Mutations in a nanobody designed against methylmalonyl-CoA epimerase

The target was methylmalonyl-CoA epimerase from a Chloroflexota bacterium.

Target sequence: MDQSPLAVHHIGVAVPSIDDAMHFYGEKLGLSLVESLELPERQLRVAFVKASNILIELLEPTDPDTTVARFIERRGPGLHHLCFGTPDIREHLRDLKDKGVELIDEAPRPGAQGEVAFLQPAAALGVLVELLQPAS

Starting nanobody, numbered sequentially rather than by an antibody scheme: QVQLQESGGGLVQAGGSLRLSCVASGRPVSDLAIVWFRQAPGKERKFVAAIFRSRALYAESVKGRFTISRDNAKNTVHLQMNSLKPEDTAVYYCHSVDRYTLDEYWGKGTQVTVSS

The two are predicted to dock like this:
């Protein structure tokens, strides 16, 4: 047994407006805001809301040339990515490479909640998968 | 740990105003997201407004009538409720989630009653 089952950390949802999305996620579903950030270098606003033991990450693009804005233009608002937490992202990426999984990020990079790396969607049957080593 | 205490509820005529307060202890309110929920008898708890840093978010039903603000010196979040309606009648709770541990903190609530 070389690893424990992964936990889902968050589900990313692309939205045109966080304020509008909160009418559903906050008002109708009753989910509580955990954090809201401006990420200008990524041209995004994000808000995390808590569902039980995972987060929903609402992603609002601030520029039409972002990947999130293009996602919304092509597919509408919706499920954008699935994020799994890992205690050791560098070891996990090496293991995935050894198993022949294609990566978008060959090495981790900074994210809103810790170090992150994305896999090629083709490796996960068209789903954009993110790994996150949480800060702390 | 974080403790939250609401105050400022009461009975008010429709069209009136109330100002609710949520006093935090155990951590600076500037490091917290503070969320107001309300719950009418026999109904599910509903989101009202939230504040984190400079970002304020509102339920559609209260936008333009309610204002959320933060007083860091008193470690308090306020909910100014104007143009109150009978459907605003509920127990109002303040709530916070630690963004790292995901621990949840609830106040005990304050009753708001709006009479016609």
């Amino acid at each position: 047994m070389d690893q424990s089952p992964l936990a889902v950390h968050h589900i990313g949802v692309a939205v045109p407006s966080i304020d509008d999305a909160m009418h559903f996620y906050g008002e109708k579903l009753g989910l509580s805001l955990v954090e809201s950030l401006e990420l200008p270098e990524r041209q995004l606003r994000v808000a995390f809301v808590k569902a039980s033991n995972i987060l929903i990450e609402l992603l609002e693009p601030t520029d039409p040339d972002t990947t999130v804005a293009r996602f919304i233009e092509r597919r509408g608002p919706g499920l954008h990515h699935l994020c799994f937490g890992t205690p050791d992202i560098r070891e996990h990426l090496r293991d995935l490479k050894d198993k022949g999984v294609e990566l978008i990020d060959e090495a981790p990079r900074p994210g809103a909640q810790g170090e992150v790396a994305f896999l090629q969607p083709a490796a996960a049957l068209g789903v954009l998968v993110e790994l996150l080593q949480p800060a702390s | 740990q974080v403790q939250l205490q609401e105050s400022g509820g009461g009975l008010v005529q429709a069209g009136g105003s109330l100002r609710l307060s949520c006093v935090a202890s155990g951590r600076p309110v500037s490091d917290l997201a503070i969320v107001w929920f309300r719950q009418a008898p026999g109904k599910e708890r509903k989101f009202v407004a939230a504040i984190f840093r400079s970002r304020a978010l509102y339920a559609e039903s209260v936008k333009g009538r309610f204002t959320i603000s933060r007083d860091n010196a008193k470690n308090t979040v306020h909910l100014q409720m104007n143009s109150l309606k009978p459907e605003d009648t509920a127990v109002y709770y303040c709530h916070s989630v630690d963004r790292y541990t995901l621990d949840e903190y609830w106040g005990k609530g304050t009753q708001v009653t709006v009479s016609s």

None of these binders was made or assayed; all structures and binding effects are predictions.

The first design combined L57G in CDR2 with L102F in CDR3. Leu57 had packed against target Ile18, Asp19 and Leu33, and Leu102 against target Lys50 and Leu55. The result was a far poorer predicted binder, so the starting sequence remained the working design. The variant could not be placed reliably on the target. Glycine may have left a hydrophobic gap, or phenylalanine may have fitted badly.

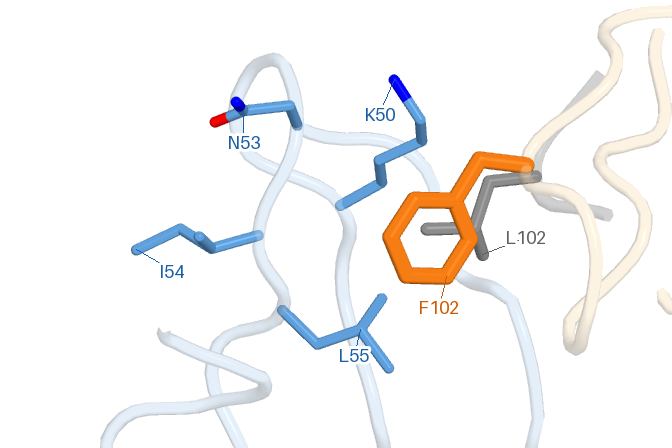
L102F beside target Lys50, Asn53, Ile54 and Leu55, with the old side chain gray, the new one orange and target residues blue. These views use one predicted model apiece and draw its polar contacts as dashes; a bond that most other predictions lack is treated as absent in the text.

L57R changed the same leucine and was paired with E104I, at a glutamate that formed a salt bridge with target Lys50. The pair was predicted to be severely damaging and was dropped. Again no dependable binding arrangement emerged. Putting charge on a largely hydrophobic patch and removing a salt bridge were both plausible costs.

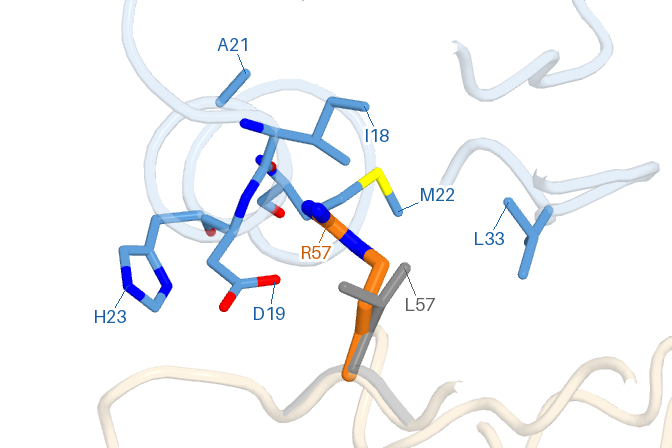
L57R, laid onto the earlier design's pose, near target Ile18, Asp19, Met22 and Leu33.

R55I and Y58F both lay in CDR2. Arg55 had contacted target Ile18, formed a salt bridge with Asp19 and hydrogen-bonded to Ser36, while Tyr58 only grazed target His23. The mutations were predicted to be tolerated, without benefit, and were not kept. Ile55 retained only packing on target Ser36, and Phe58 stayed peripheral. Relief of repulsion from nearby target Arg45 may have offset the lost bonds.

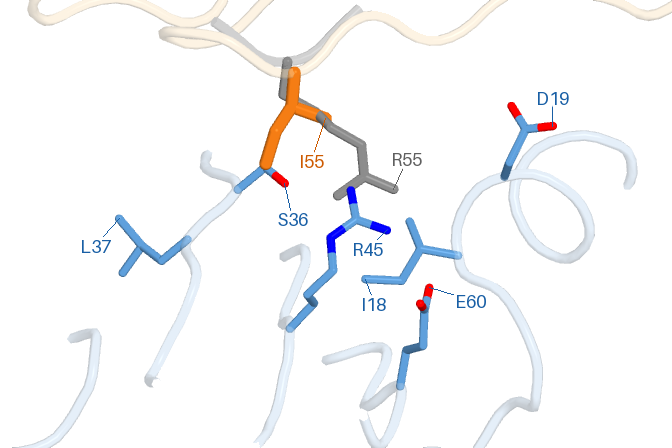
R55I among target Ile18, Asp19, Ser36 and Arg45.

In CDR3, R99Y replaced an arginine paired with target Glu35, and L102W the leucine resting on target Lys50 and Leu55. This design was expected to be a much weaker binder and was set aside. Its position on the target was too uncertain to assign contacts, but the lost charge or the bulk of tryptophan could have contributed.

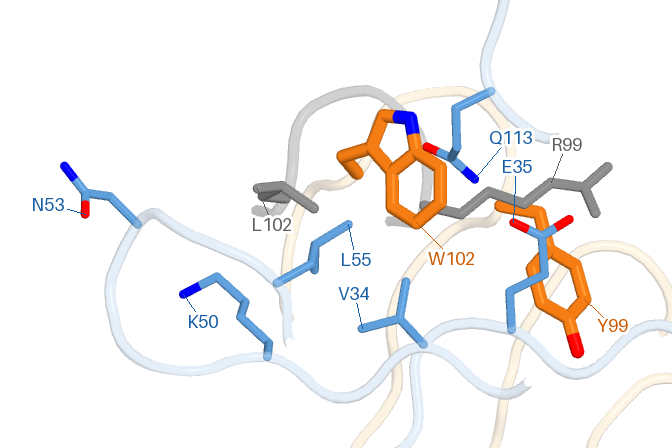
L102W and R99Y, superimposed on the earlier design's pose, with target Val34, Glu35, Lys50 and Leu55.

F52H altered a CDR2 ring lying against target Glu35 and Ser36, and E104D shortened the partner of target Lys50. A better predicted binder resulted and became the working design. His52 kept the packing and added a hydrogen bond to the backbone of target Ser36, while Asp104 preserved the salt bridge. Binder Arg53 also gained a salt bridge with target Glu35 and a hydrogen bond to the Ser36 backbone. A polar ring probably suited this strand's available backbone, although the two mutations were not separated.

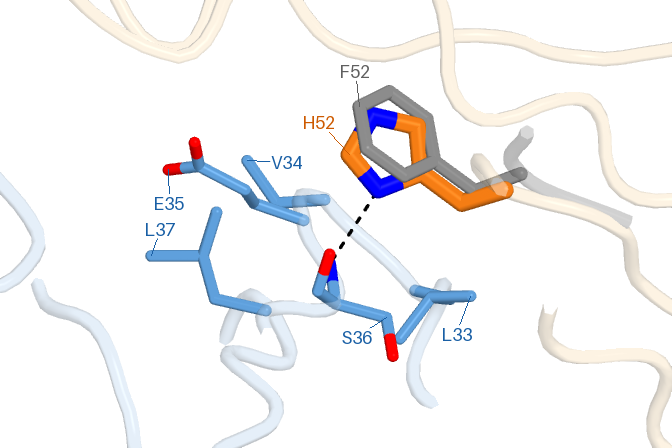
F52H alongside target Leu33 to Leu37, including Glu35 and Ser36.

The next design carried A33W and R53L. Ala33, in CDR1, had sat against target Leu33 and Val34, and Arg53 had touched target Leu37 besides making its new polar bonds. Predicted binding was far weaker, and neither mutation was retained. No reliable complex was obtained. Tryptophan may have overfilled a small space, and leucine could not reproduce arginine's side-chain bonds.

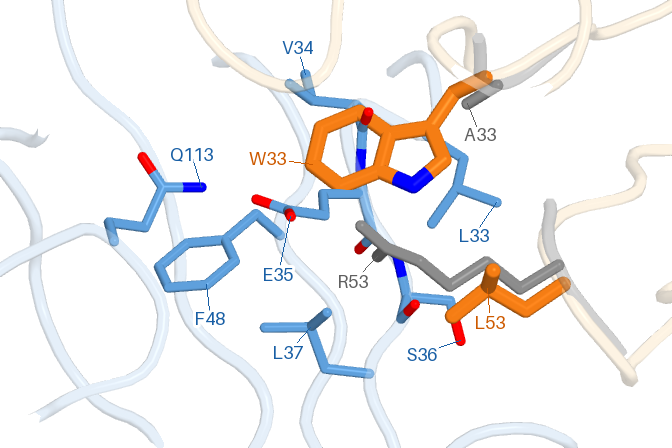
A33W and R53L, overlaid on the earlier design's pose, near target Leu33, Val34, Glu35, Ser36 and Leu37.

R53W replaced the same arginine, together with S54G at a serine that just reached target Glu38. The combination was predicted to be damaging and was discarded. Trp53 still packed on target Leu37 but made neither polar bond, Gly54 had no steady contact, and binder Arg55 lost its hydrogen bond to target Ser36. Packing alone apparently did not replace the polar network, though glycine may also have loosened the loop.

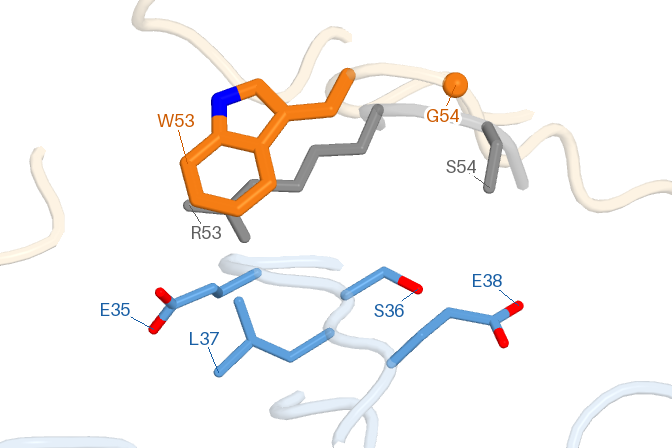
R53W and S54G beside target Glu35, Ser36, Leu37 and Glu38.

D31E was combined with L57F. Asp31, in CDR1, had no persistent target contact, whereas Leu57 now lay on target Asp19, Met22 and Leu33. Expected to be a stronger binder, this variant became the working design. Phe57 kept those contacts and also reached target Ile18, while Glu31 stayed off the interface. Binder Arg55 left target Ser36 and Glu38 and paired with target Glu60. Fuller coverage of the hydrophobic patch was a plausible explanation, but L57F was not examined alone.

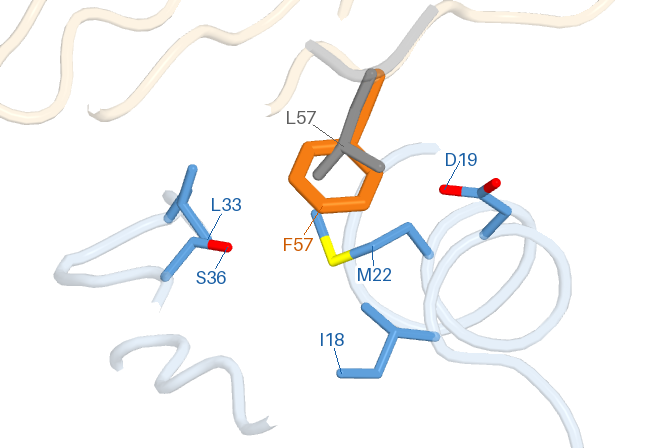
L57F with target Ile18, Asp19, Met22, Leu33 and Ser36.

V97P and D104G changed a CDR3 valine packed on target Val34 and Lys50 and the aspartate paired with that lysine. They gave a far poorer predicted binder and were not adopted. Pro97 touched target Ser32 and Val34, Gly104 made no lasting contact, and binder Ala33 and Val35 both lost target Leu33. Despite some new CDR3 contacts, the missing salt bridge and altered backbone flexibility may have unsettled the interface.

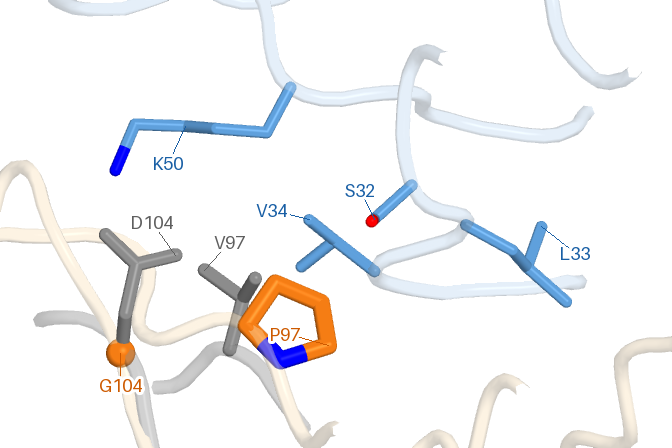
V97P and D104G near target Ser32, Leu33, Val34 and Lys50.

L32I, at a CDR1 residue without steady target contact, accompanied R99K, at the arginine paired with target Glu35. The pair was predicted to be advantageous and entered the working design. Lys99 kept both packing and salt bridge, and Ile32 remained out of contact. Elsewhere, binder Leu102 gained packing on target Ile54, and binder Arg55 lost its bridge to target Glu60. These small shifts did not clearly explain the gain.

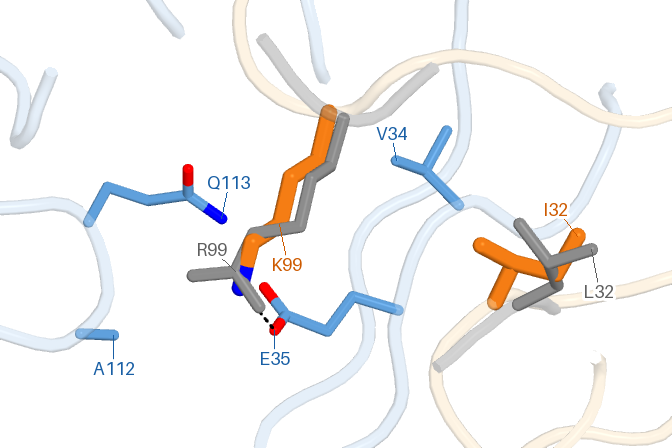
R99K and L32I, shown with target Val34, Glu35, Ala112 and Gln113.

F57T and V97A came next. Phe57 had covered target Ile18, Asp19, Met22 and Leu33, and Val97 had touched target Val34 and Lys50. A much weaker binder was expected, and the working design stood. Thr57 only brushed target Asp19 and Met22, and Ala97 kept only Lys50, suggesting that the smaller side chains left hydrophobic surface uncovered.

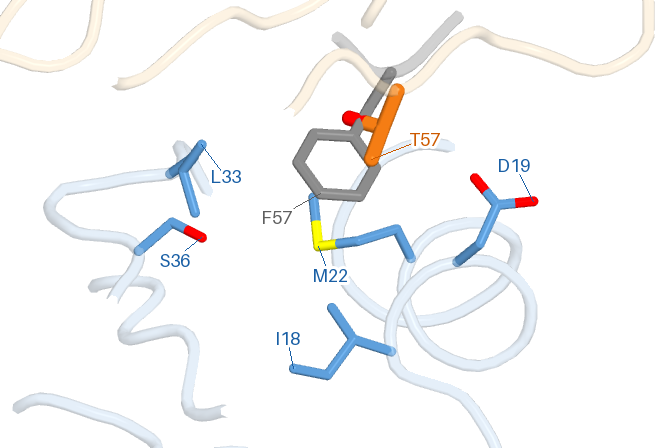
F57T facing target Ile18, Asp19, Met22 and Leu33.

A59V changed a CDR2 alanine resting on target Glu27, and H95R a CDR3 histidine hydrogen-bonded to target Ser32. Together they were predicted to be highly damaging and were rejected. Val59 kept its contact, but Arg95 lost the hydrogen bond and lay close to target Lys50, and binder Glu60 lost its hold on target His23. Repulsion from the lysine or added bulk at either site may have been responsible.

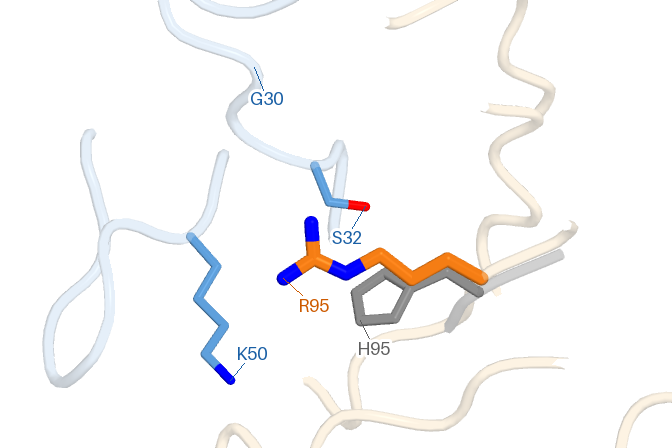
H95R beside target Gly30, Ser32 and Lys50.

Another design joined R55H with Y58L. Arg55 had paired with target Asp19 and touched Ser36, close to Arg45, while Tyr58 skimmed target His23 and Glu27. Predicted binding was essentially unchanged, so the working design was retained. His55 hydrogen-bonded to target Ser36 and packed on Ser36 and Leu37, and Leu58 had no steady contact. As with R55I, the salt bridge seemed dispensable, perhaps because a repulsion disappeared with it.

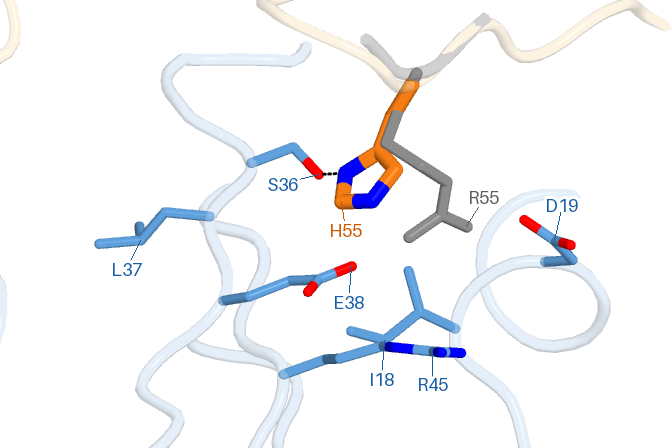
R55H among target Asp19, Ser36, Leu37 and Arg45.

Y58F, at that peripheral tyrosine, was then paired with K99S, at the lysine bridging to target Glu35. This was a poorer predicted binder and was not carried forward. Phe58 made the same glancing contacts, whereas Ser99 lost Glu35 and scarcely reached target Val34. Since Y58F had appeared in a tolerated pair, the lost lysine was the likelier cause, though it was not isolated.

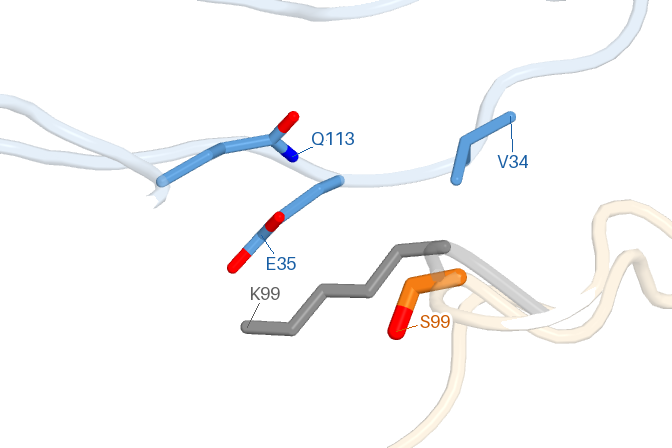
K99S near target Val34, Glu35 and Gln113.

V97I enlarged the valine on target Val34 and Lys50, while K99L replaced the lysine paired with target Glu35. The variant was expected to be a weaker binder and was left aside. Both new residues kept their packing partners, but the salt bridge vanished, as did a backbone hydrogen bond between binder Leu102 and target Lys50. This again suggested a need for positive charge at position 99, although crowding by Ile97 remained possible.

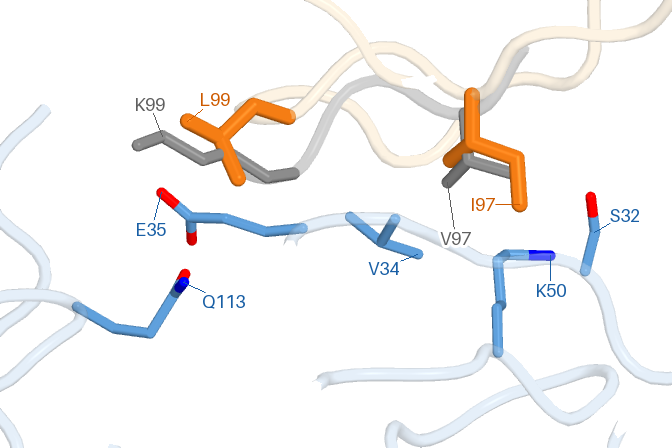
V97I and K99L with target Ser32, Val34, Glu35 and Lys50.

Y100F and L102P both lay in CDR3. Tyr100 had touched target Ala135, and Leu102 had packed on target Lys50, Asn53, Ile54 and Leu55 besides making its backbone hydrogen bond. The mutations were predicted to be damaging and were not kept. Phe100 had no stable contact, Pro102 merely grazed target Lys50, and binder Asp104 lost its salt bridge. Proline, which restricts the backbone and lacks an amide hydrogen, may have reshaped the loop, though Y100F could have contributed.

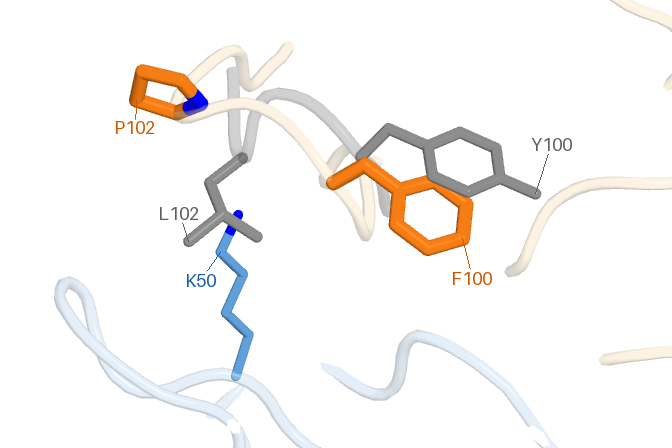
L102P and Y100F near target Lys50, with the old binder laid onto the new pose.

The best design overall carried D31E, L32I, F52H, L57F, R99K and E104D. It was a far better predicted binder than the start, and its interface was modelled with confidence.

Final sequence: QVQLQESGGGLVQAGGSLRLSCVASGRPVSEIAIVWFRQAPGKERKFVAAIHRSRAFYAESVKGRFTISRDNAKNTVHLQMNSLKPEDTAVYYCHSVDKYTLDDYWGKGTQVTVSS

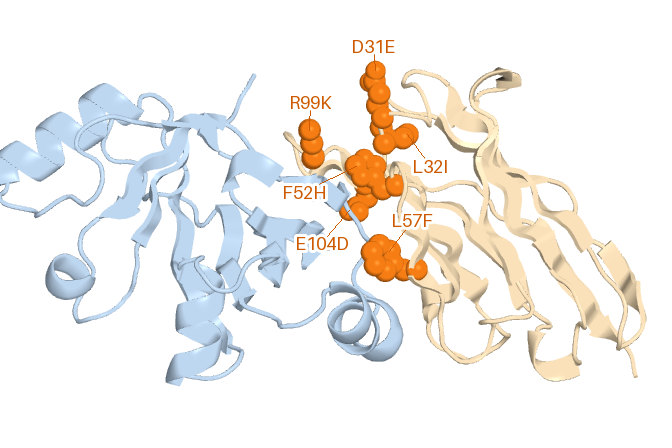
The whole final complex, with the target pale blue, the binder pale orange and side chains that differ from the start as orange spheres.

The predictions favored a binder with well-fitted hydrophobic side chains: phenylalanine at 57 over target Ile18, Met22 and Leu33, a small residue at 33, valine at 97 against target Val34, and leucine at 102 beside target Lys50 and Leu55. Around these, they favored positive residues at 53 and 99 for target Glu35, an acidic residue at 104 for target Lys50, and histidines at 52 and 95 to hydrogen-bond with target Ser36 and Ser32, respectively. Binder positions 55 and 58 were permissive. Because mutations came in pairs, these individual preferences remained inferences. The predictions argued against removing the charges at 53, 99 or 104, placing small or charged residues at 57, adding bulky rings at 33 or 102, bringing arginine to 95 near target Lys50, and introducing proline at 97 or 102.